Target, an HTH LytTR-type domain-containing protein from Hymenobacter: MRLAEVWLFEISGSYTQIYFDQHRPLIPRTLQHLEQRLDGRVFFRANRQQIINLNWVESIEPWFSNTLKIRLRGGPEVEVSRQQSGRFRELLSL

Starting design, an 83-residue minibinder: GESAEELRRRLRRRFFRRRRRNGRSYRRFFARRGAASESAADRRRVRRIYARFLAASRAHERNFVRALRSAPPEEIEAVYERA

The target site spans strand residues E58 to F64, neighboring loops, and helical residues including L54, N55, F88 and R89. All structures and binding outcomes here are computed, not measured. Each round alters the baseline, the best binder so far. That is initially the starting design, which cannot be placed reliably on the target.

## Round 1

Q: Would F30W be a step backward for this binder?

A: Yes, predicted binding worsens. The substitution enlarges an aromatic side chain in helix 1, but neither version docks reliably, so contacts cannot explain the loss.

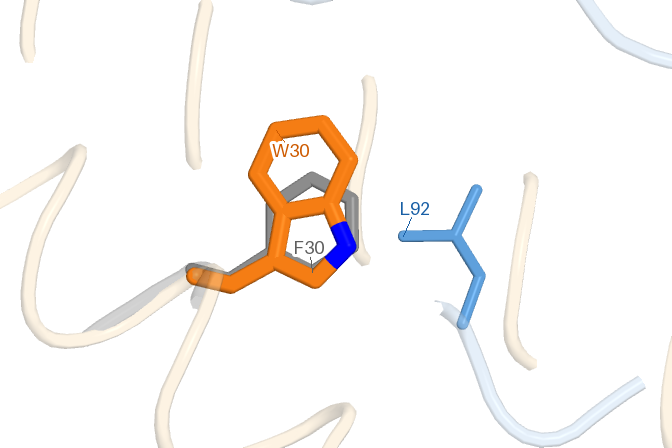
F30W near target L92, with the old binder overlaid on the new pose (old side chain gray, new orange, target residues blue). In every panel, a dashed line is a polar contact in that particular model; the text follows the consensus of the predictions, so the two can differ.

## Round 2

Q: What consequence do R45Y and H60Y together have for binding?

A: Predicted binding becomes weaker. Both put tyrosines in helix 2, the first removing a positive charge. Docking remains uncertain, and neither can be blamed individually.

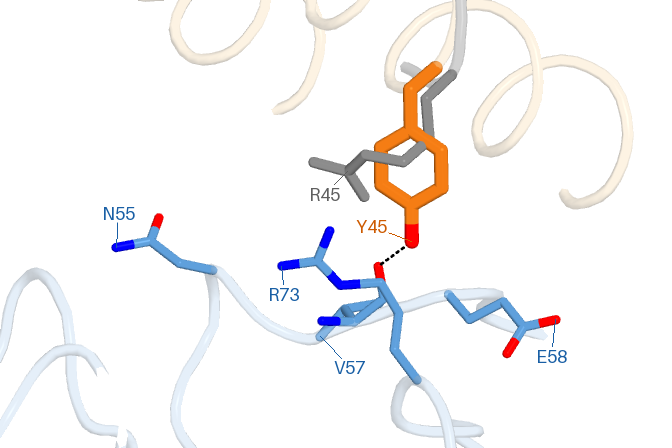
R45Y with target N55, V57, E58 and R73.

## Round 3

Q: Would you expect R33N with A83H to help this binder engage the target?

A: No, the pair is predicted to hinder engagement. Helix 1 loses a long cationic side chain and the terminal residue grows, with no dependable pose to interpret.

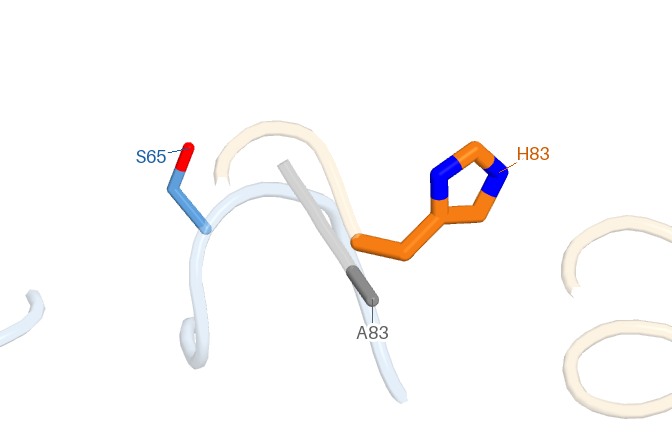
A83H beside target S65.

## Round 4

Q: What's the binding verdict on A83G?

A: Favorable: far stronger predicted binding, making this the baseline. The binder now settles into a defined pose, its terminal glycine just grazing target F64, S65 and N66. Such light contact hardly explains the gain; perhaps shedding the methyl group lets the backbone fit against that loop.

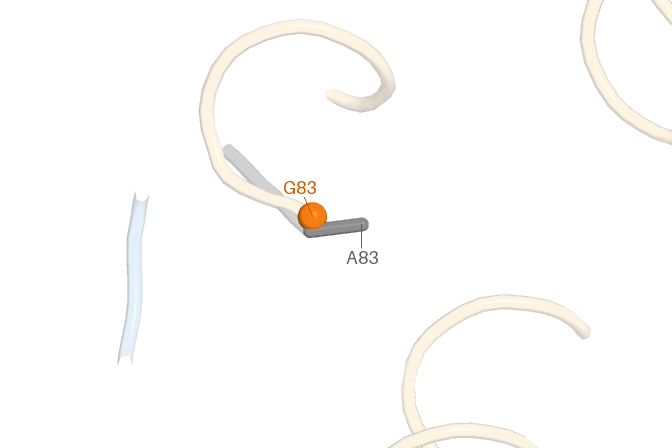
A83G, with no target residue close enough to draw.

## Round 5

Q: Would Y26M with F53M strengthen the binder's grip?

A: No, the modelled grip weakens sharply and the pose becomes uncertain. Y26 in helix 1 rests against target L68, F88 and R89, and F53 in helix 2 against target I60 and P62. Flexible methionines may replace these broad rings poorly, though their effects are not separated.

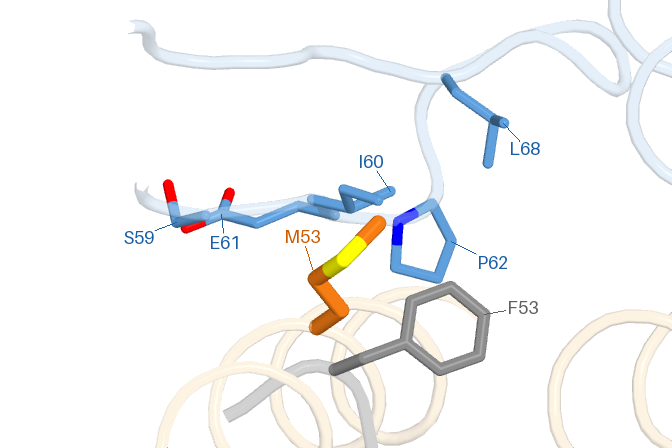
F53M overlaid on the earlier pose, with target S59, I60, E61, P62 and L68.

## Round 6

Q: Claim: the variant with N22D and R28W binds about as well as the baseline. True or false?

A: False; it is predicted to bind far worse and has no settled placement. Both positions lie in helix 1, where N22 hydrogen-bonds to target R89 and R28 makes no lasting contact. This pairing cannot show which substitution is responsible.

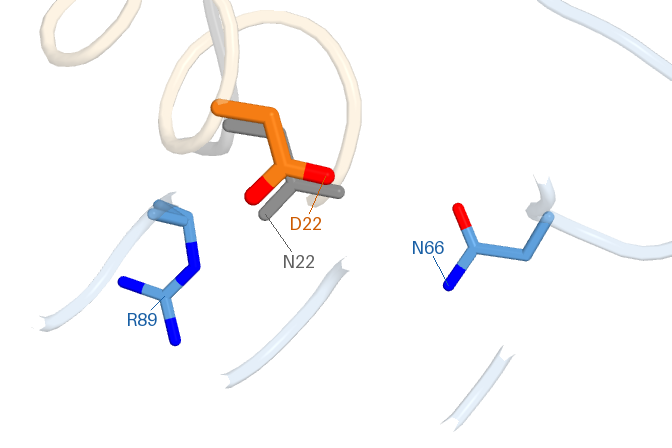
N22D with target N66 and R89.

## Round 7

Q: Would F53L be a step backward?

A: Yes, predicted binding worsens greatly, and reliable docking is lost. Leucine is still hydrophobic, so target I60 and P62 seem to need the reach and flat face of phenylalanine. Aromatic rings often stack well against proline.

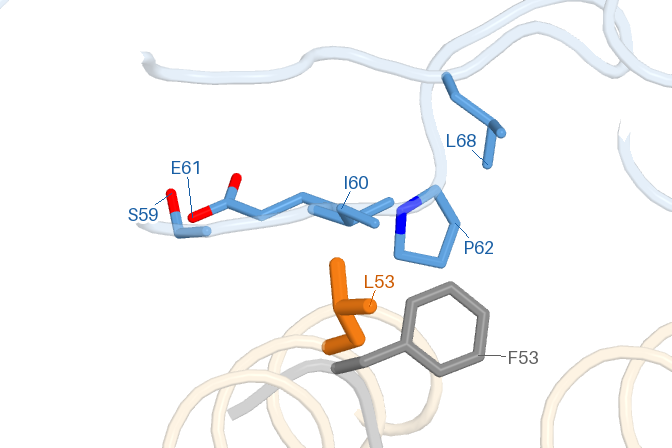
F53L overlaid on the earlier pose, with target S59, I60, E61, P62 and L68.

## Round 8

Q: What consequence do R33K and R82W together have for binding?

A: Computed binding becomes far weaker, with no trustworthy pose. Binder R33 touches target L54 and hydrogen-bonds to target N55 and the backbone of R41, a network lysine may struggle to reproduce. Binder R82, in helix 3, bonds backbone to backbone with target S65, which tryptophan could disturb. Either may be responsible.

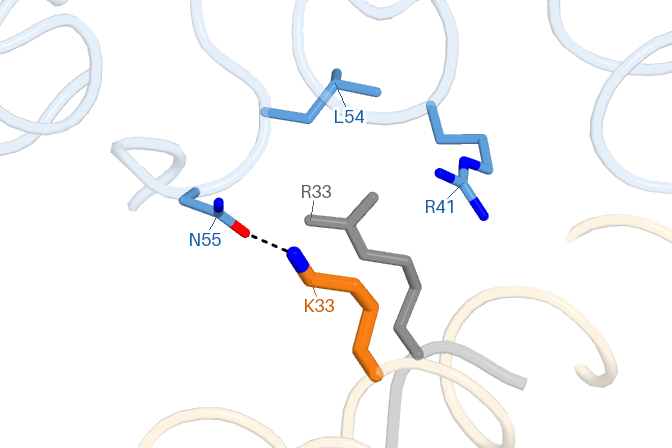
R33K with target R41, L54 and N55.

## Round 9

Q: Would you expect S25L to help engagement?

A: No, it should hinder engagement considerably, by prediction. In helix 1, leucine keeps serine's contact with target R89 and adds target S93. New contacts appear elsewhere too, but binder N22 loses its hydrogen bond to target R89, while binder F29 and I49 leave target F88 and V57, respectively. The extra bulk probably shifts the binder.

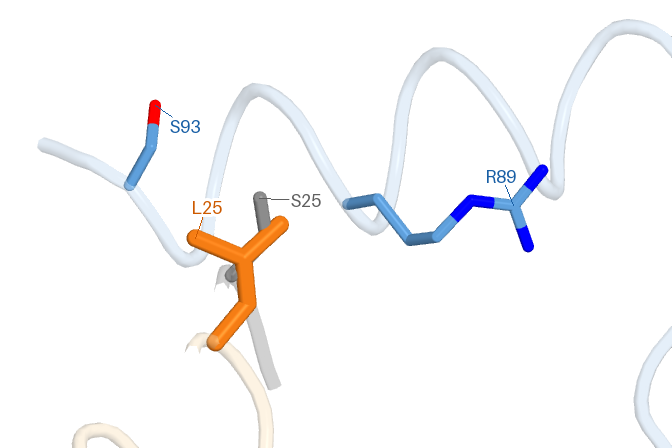
S25L with target R89 and S93.

## Round 10

Q: What's the binding verdict on F53Y with G83R?

A: Unfavorable: far weaker predicted binding and an unresolved pose. A hydroxyl is added to the ring that covers target I60 and P62, and a long side chain replaces the glycine near target F64 to N66. Either could crowd the interface.

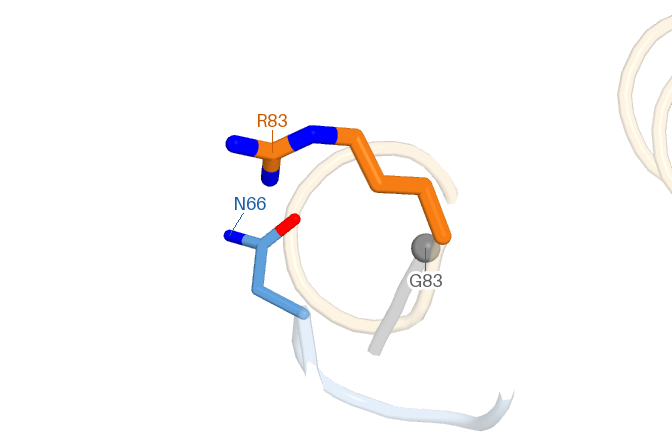
G83R beside target N66.

## Round 11

Q: Would N22D alone strengthen the grip?

A: No, it greatly weakens the predicted grip, even without R28W. Aspartate turns the hydrogen bond with target R89 into a salt bridge, and binder S25 gains a hydrogen bond to target S93. However, binder R32 and I49 lose target L94 and V57, respectively. The charge pair apparently fails to repay the lost packing.

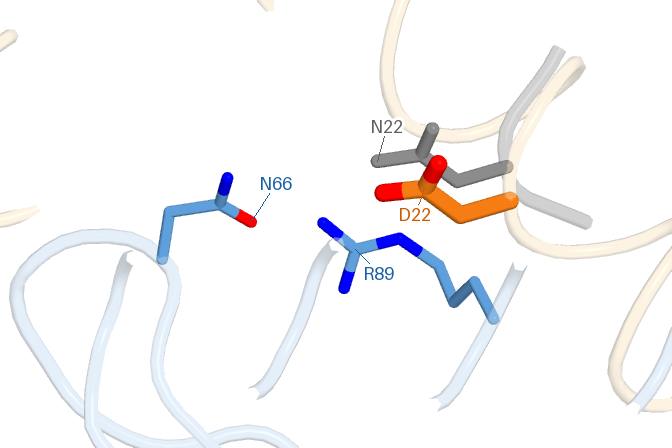
N22D with target N66 and R89.

## Round 12

Q: Claim: the F30S variant and the baseline bind about equally. True or false?

A: False; the variant's modelled binding is far worse, and its placement is uncertain. Binder F30 lies against target I60, which small, polar serine probably cannot cover. Tryptophan also fared worse in the starting design, suggesting that phenylalanine is about the right size.

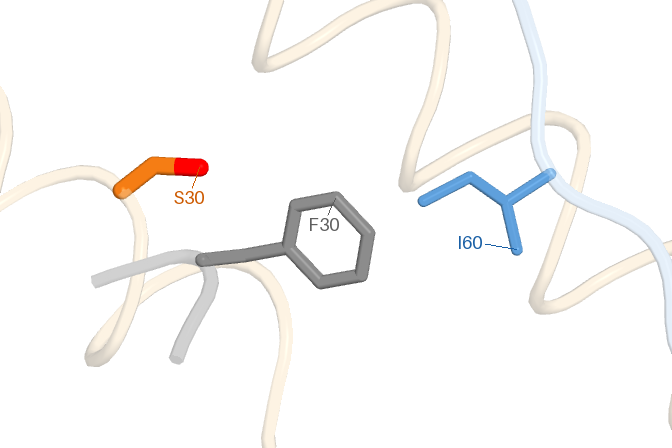
F30S overlaid on the earlier pose, with target I60.

## Round 13

Q: Would A59R with H60F be a step backward?

A: No, a predicted step forward, and both enter the baseline. In helix 2, H60 touches only target P62, whereas F60 also reaches target W63 and F64. Position 59 has no consistent contact either way, and binder R32 loses target L94. The wider hydrophobic contact plausibly explains the gain, although H60F is not tested alone.

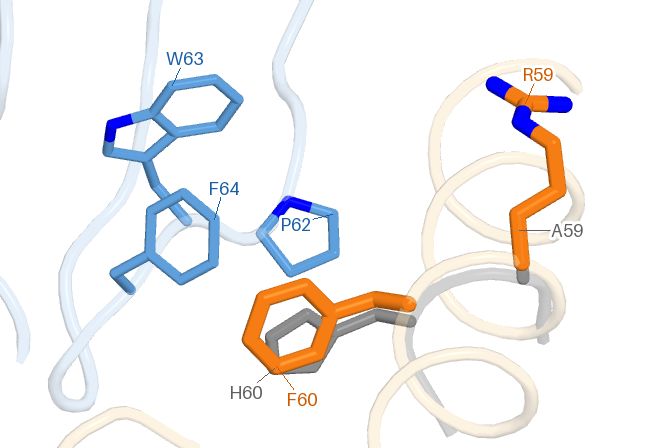
H60F and A59R, with target P62, W63 and F64.

## Round 14

Q: What consequence does F29M have for binding?

A: Predicted binding becomes stronger, and M29 joins the baseline. In helix 1, phenylalanine meets target F88 and L92; methionine meets target F88, R89 and L91, perhaps because it bends to fit. Binder R18 gains a hydrogen bond to target N66, while binder Y26, R32 and G83 lose theirs to target R89, L92 and N66, respectively.

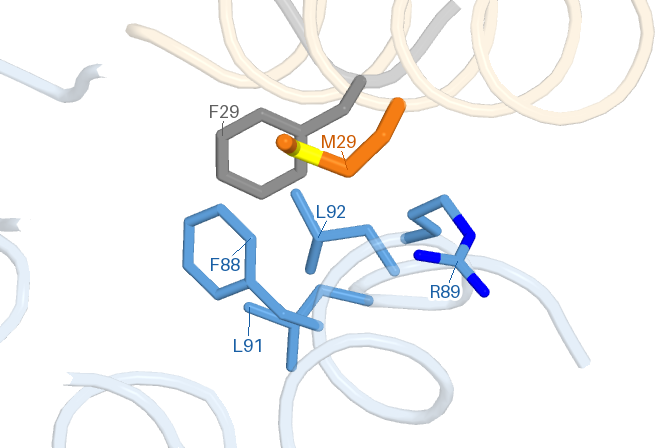
F29M with target F88, R89, L91 and L92.

## Round 15

Q: Would you expect R32V to help engagement?

A: No, predicted engagement seems unaffected, so R32 stays. This helix 1 arginine leans on target L92, which the shorter valine only brushes. That contact appears to contribute little.

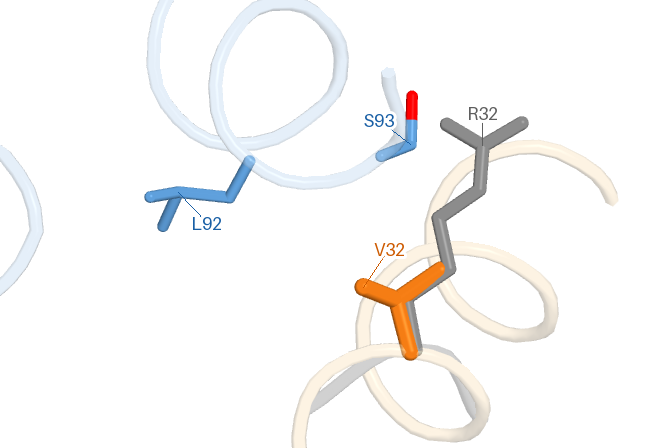
R32V with target L92 and S93.

## Round 16

Q: What's the binding verdict on F60A with R82K?

A: Unfavorable: much weaker predicted binding. Alanine gives up the ring's contacts with target P62, W63 and F64, while lysine preserves the backbone hydrogen bond to target S65. The missing ring is the likelier cause, though it is not isolated.

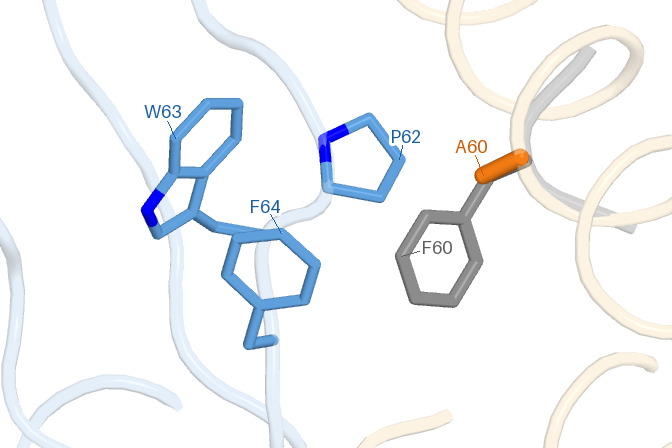
F60A with target P62, W63 and F64.

## Round 17

Q: Would Y26F strengthen the grip?

A: No, the computed grip weakens sharply. Without its hydroxyl, the ring still meets target L68, F88 and R89, and adds target I60. Binder M29 moves from target L91 to L92, while binder R32 and F53 lose target L92 and E61, respectively. The hydroxyl may help position the ring, but these shifts do not clearly explain so large a loss.

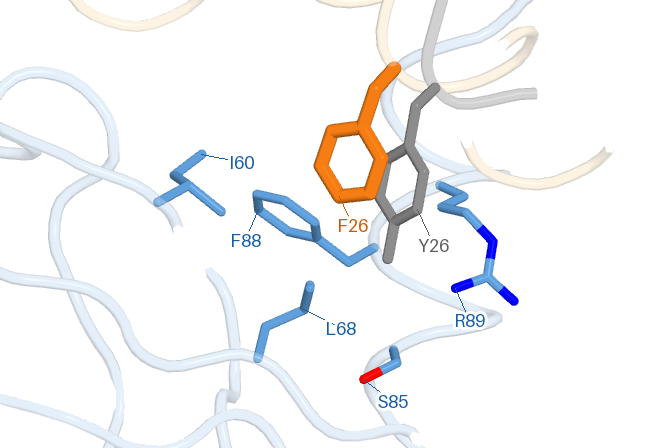
Y26F with target I60, L68, S85, F88 and R89.

## Round 18

Q: Claim: the S57I variant and the baseline bind about equally. True or false?

A: False; the variant is predicted to bind far worse and no longer docks convincingly. This helix 2 serine only skims target P62. Branched isoleucine may be too bulky for the space between binder F53 and F60.

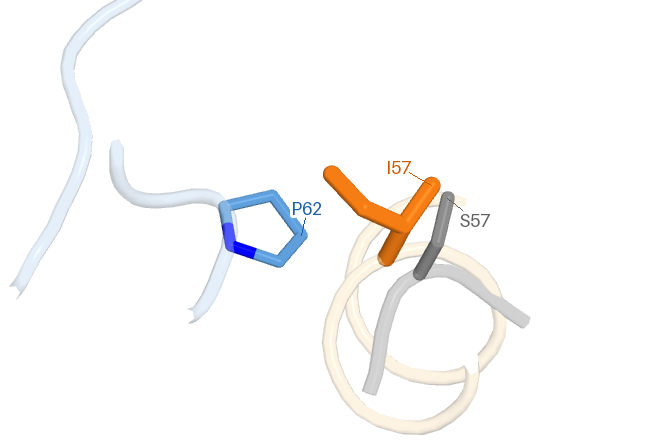
S57I overlaid on the earlier pose, with target P62.

## What the target wants

The best design carries F29M, A59R, H60F and A83G, and is predicted to bind far better than the start, in a well-defined pose: GESAEELRRRLRRRFFRRRRRNGRSYRRMFARRGAASESAADRRRVRRIYARFLAASRRFERNFVRALRSAPPEEIEAVYERG

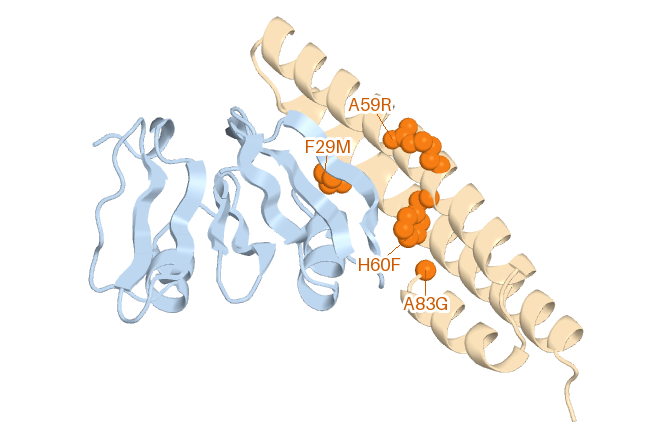
The final complex, with the target pale blue, the binder pale orange and side chains that differ from the start as orange spheres.

The predictions favor hydrophobic cover along the target's I60 to F64 strand, from phenylalanines at binder positions 30, 53 and probably 60, with binder I49 alongside. Around target F88 and R89, they favor tyrosine at binder 26, flexible methionine at 29 and neutral asparagine at 22.

Binder R18, R33 and R45 add hydrogen bonds at the edges, and the backbone of helix 3 bonds to target S65, though no round isolates their value. Binder position 32 tolerates valine.

The predictions also favor staying small, with serines at binder 25 and 57 and glycine at 83. They argue against added bulk there, against replacing the rings at 30 and 53 with smaller side chains, and against removing the hydroxyl at 26 or placing aspartate at 22. Even a new salt bridge or an extra hydrophobic contact can accompany weaker predicted binding when the surrounding interface shifts.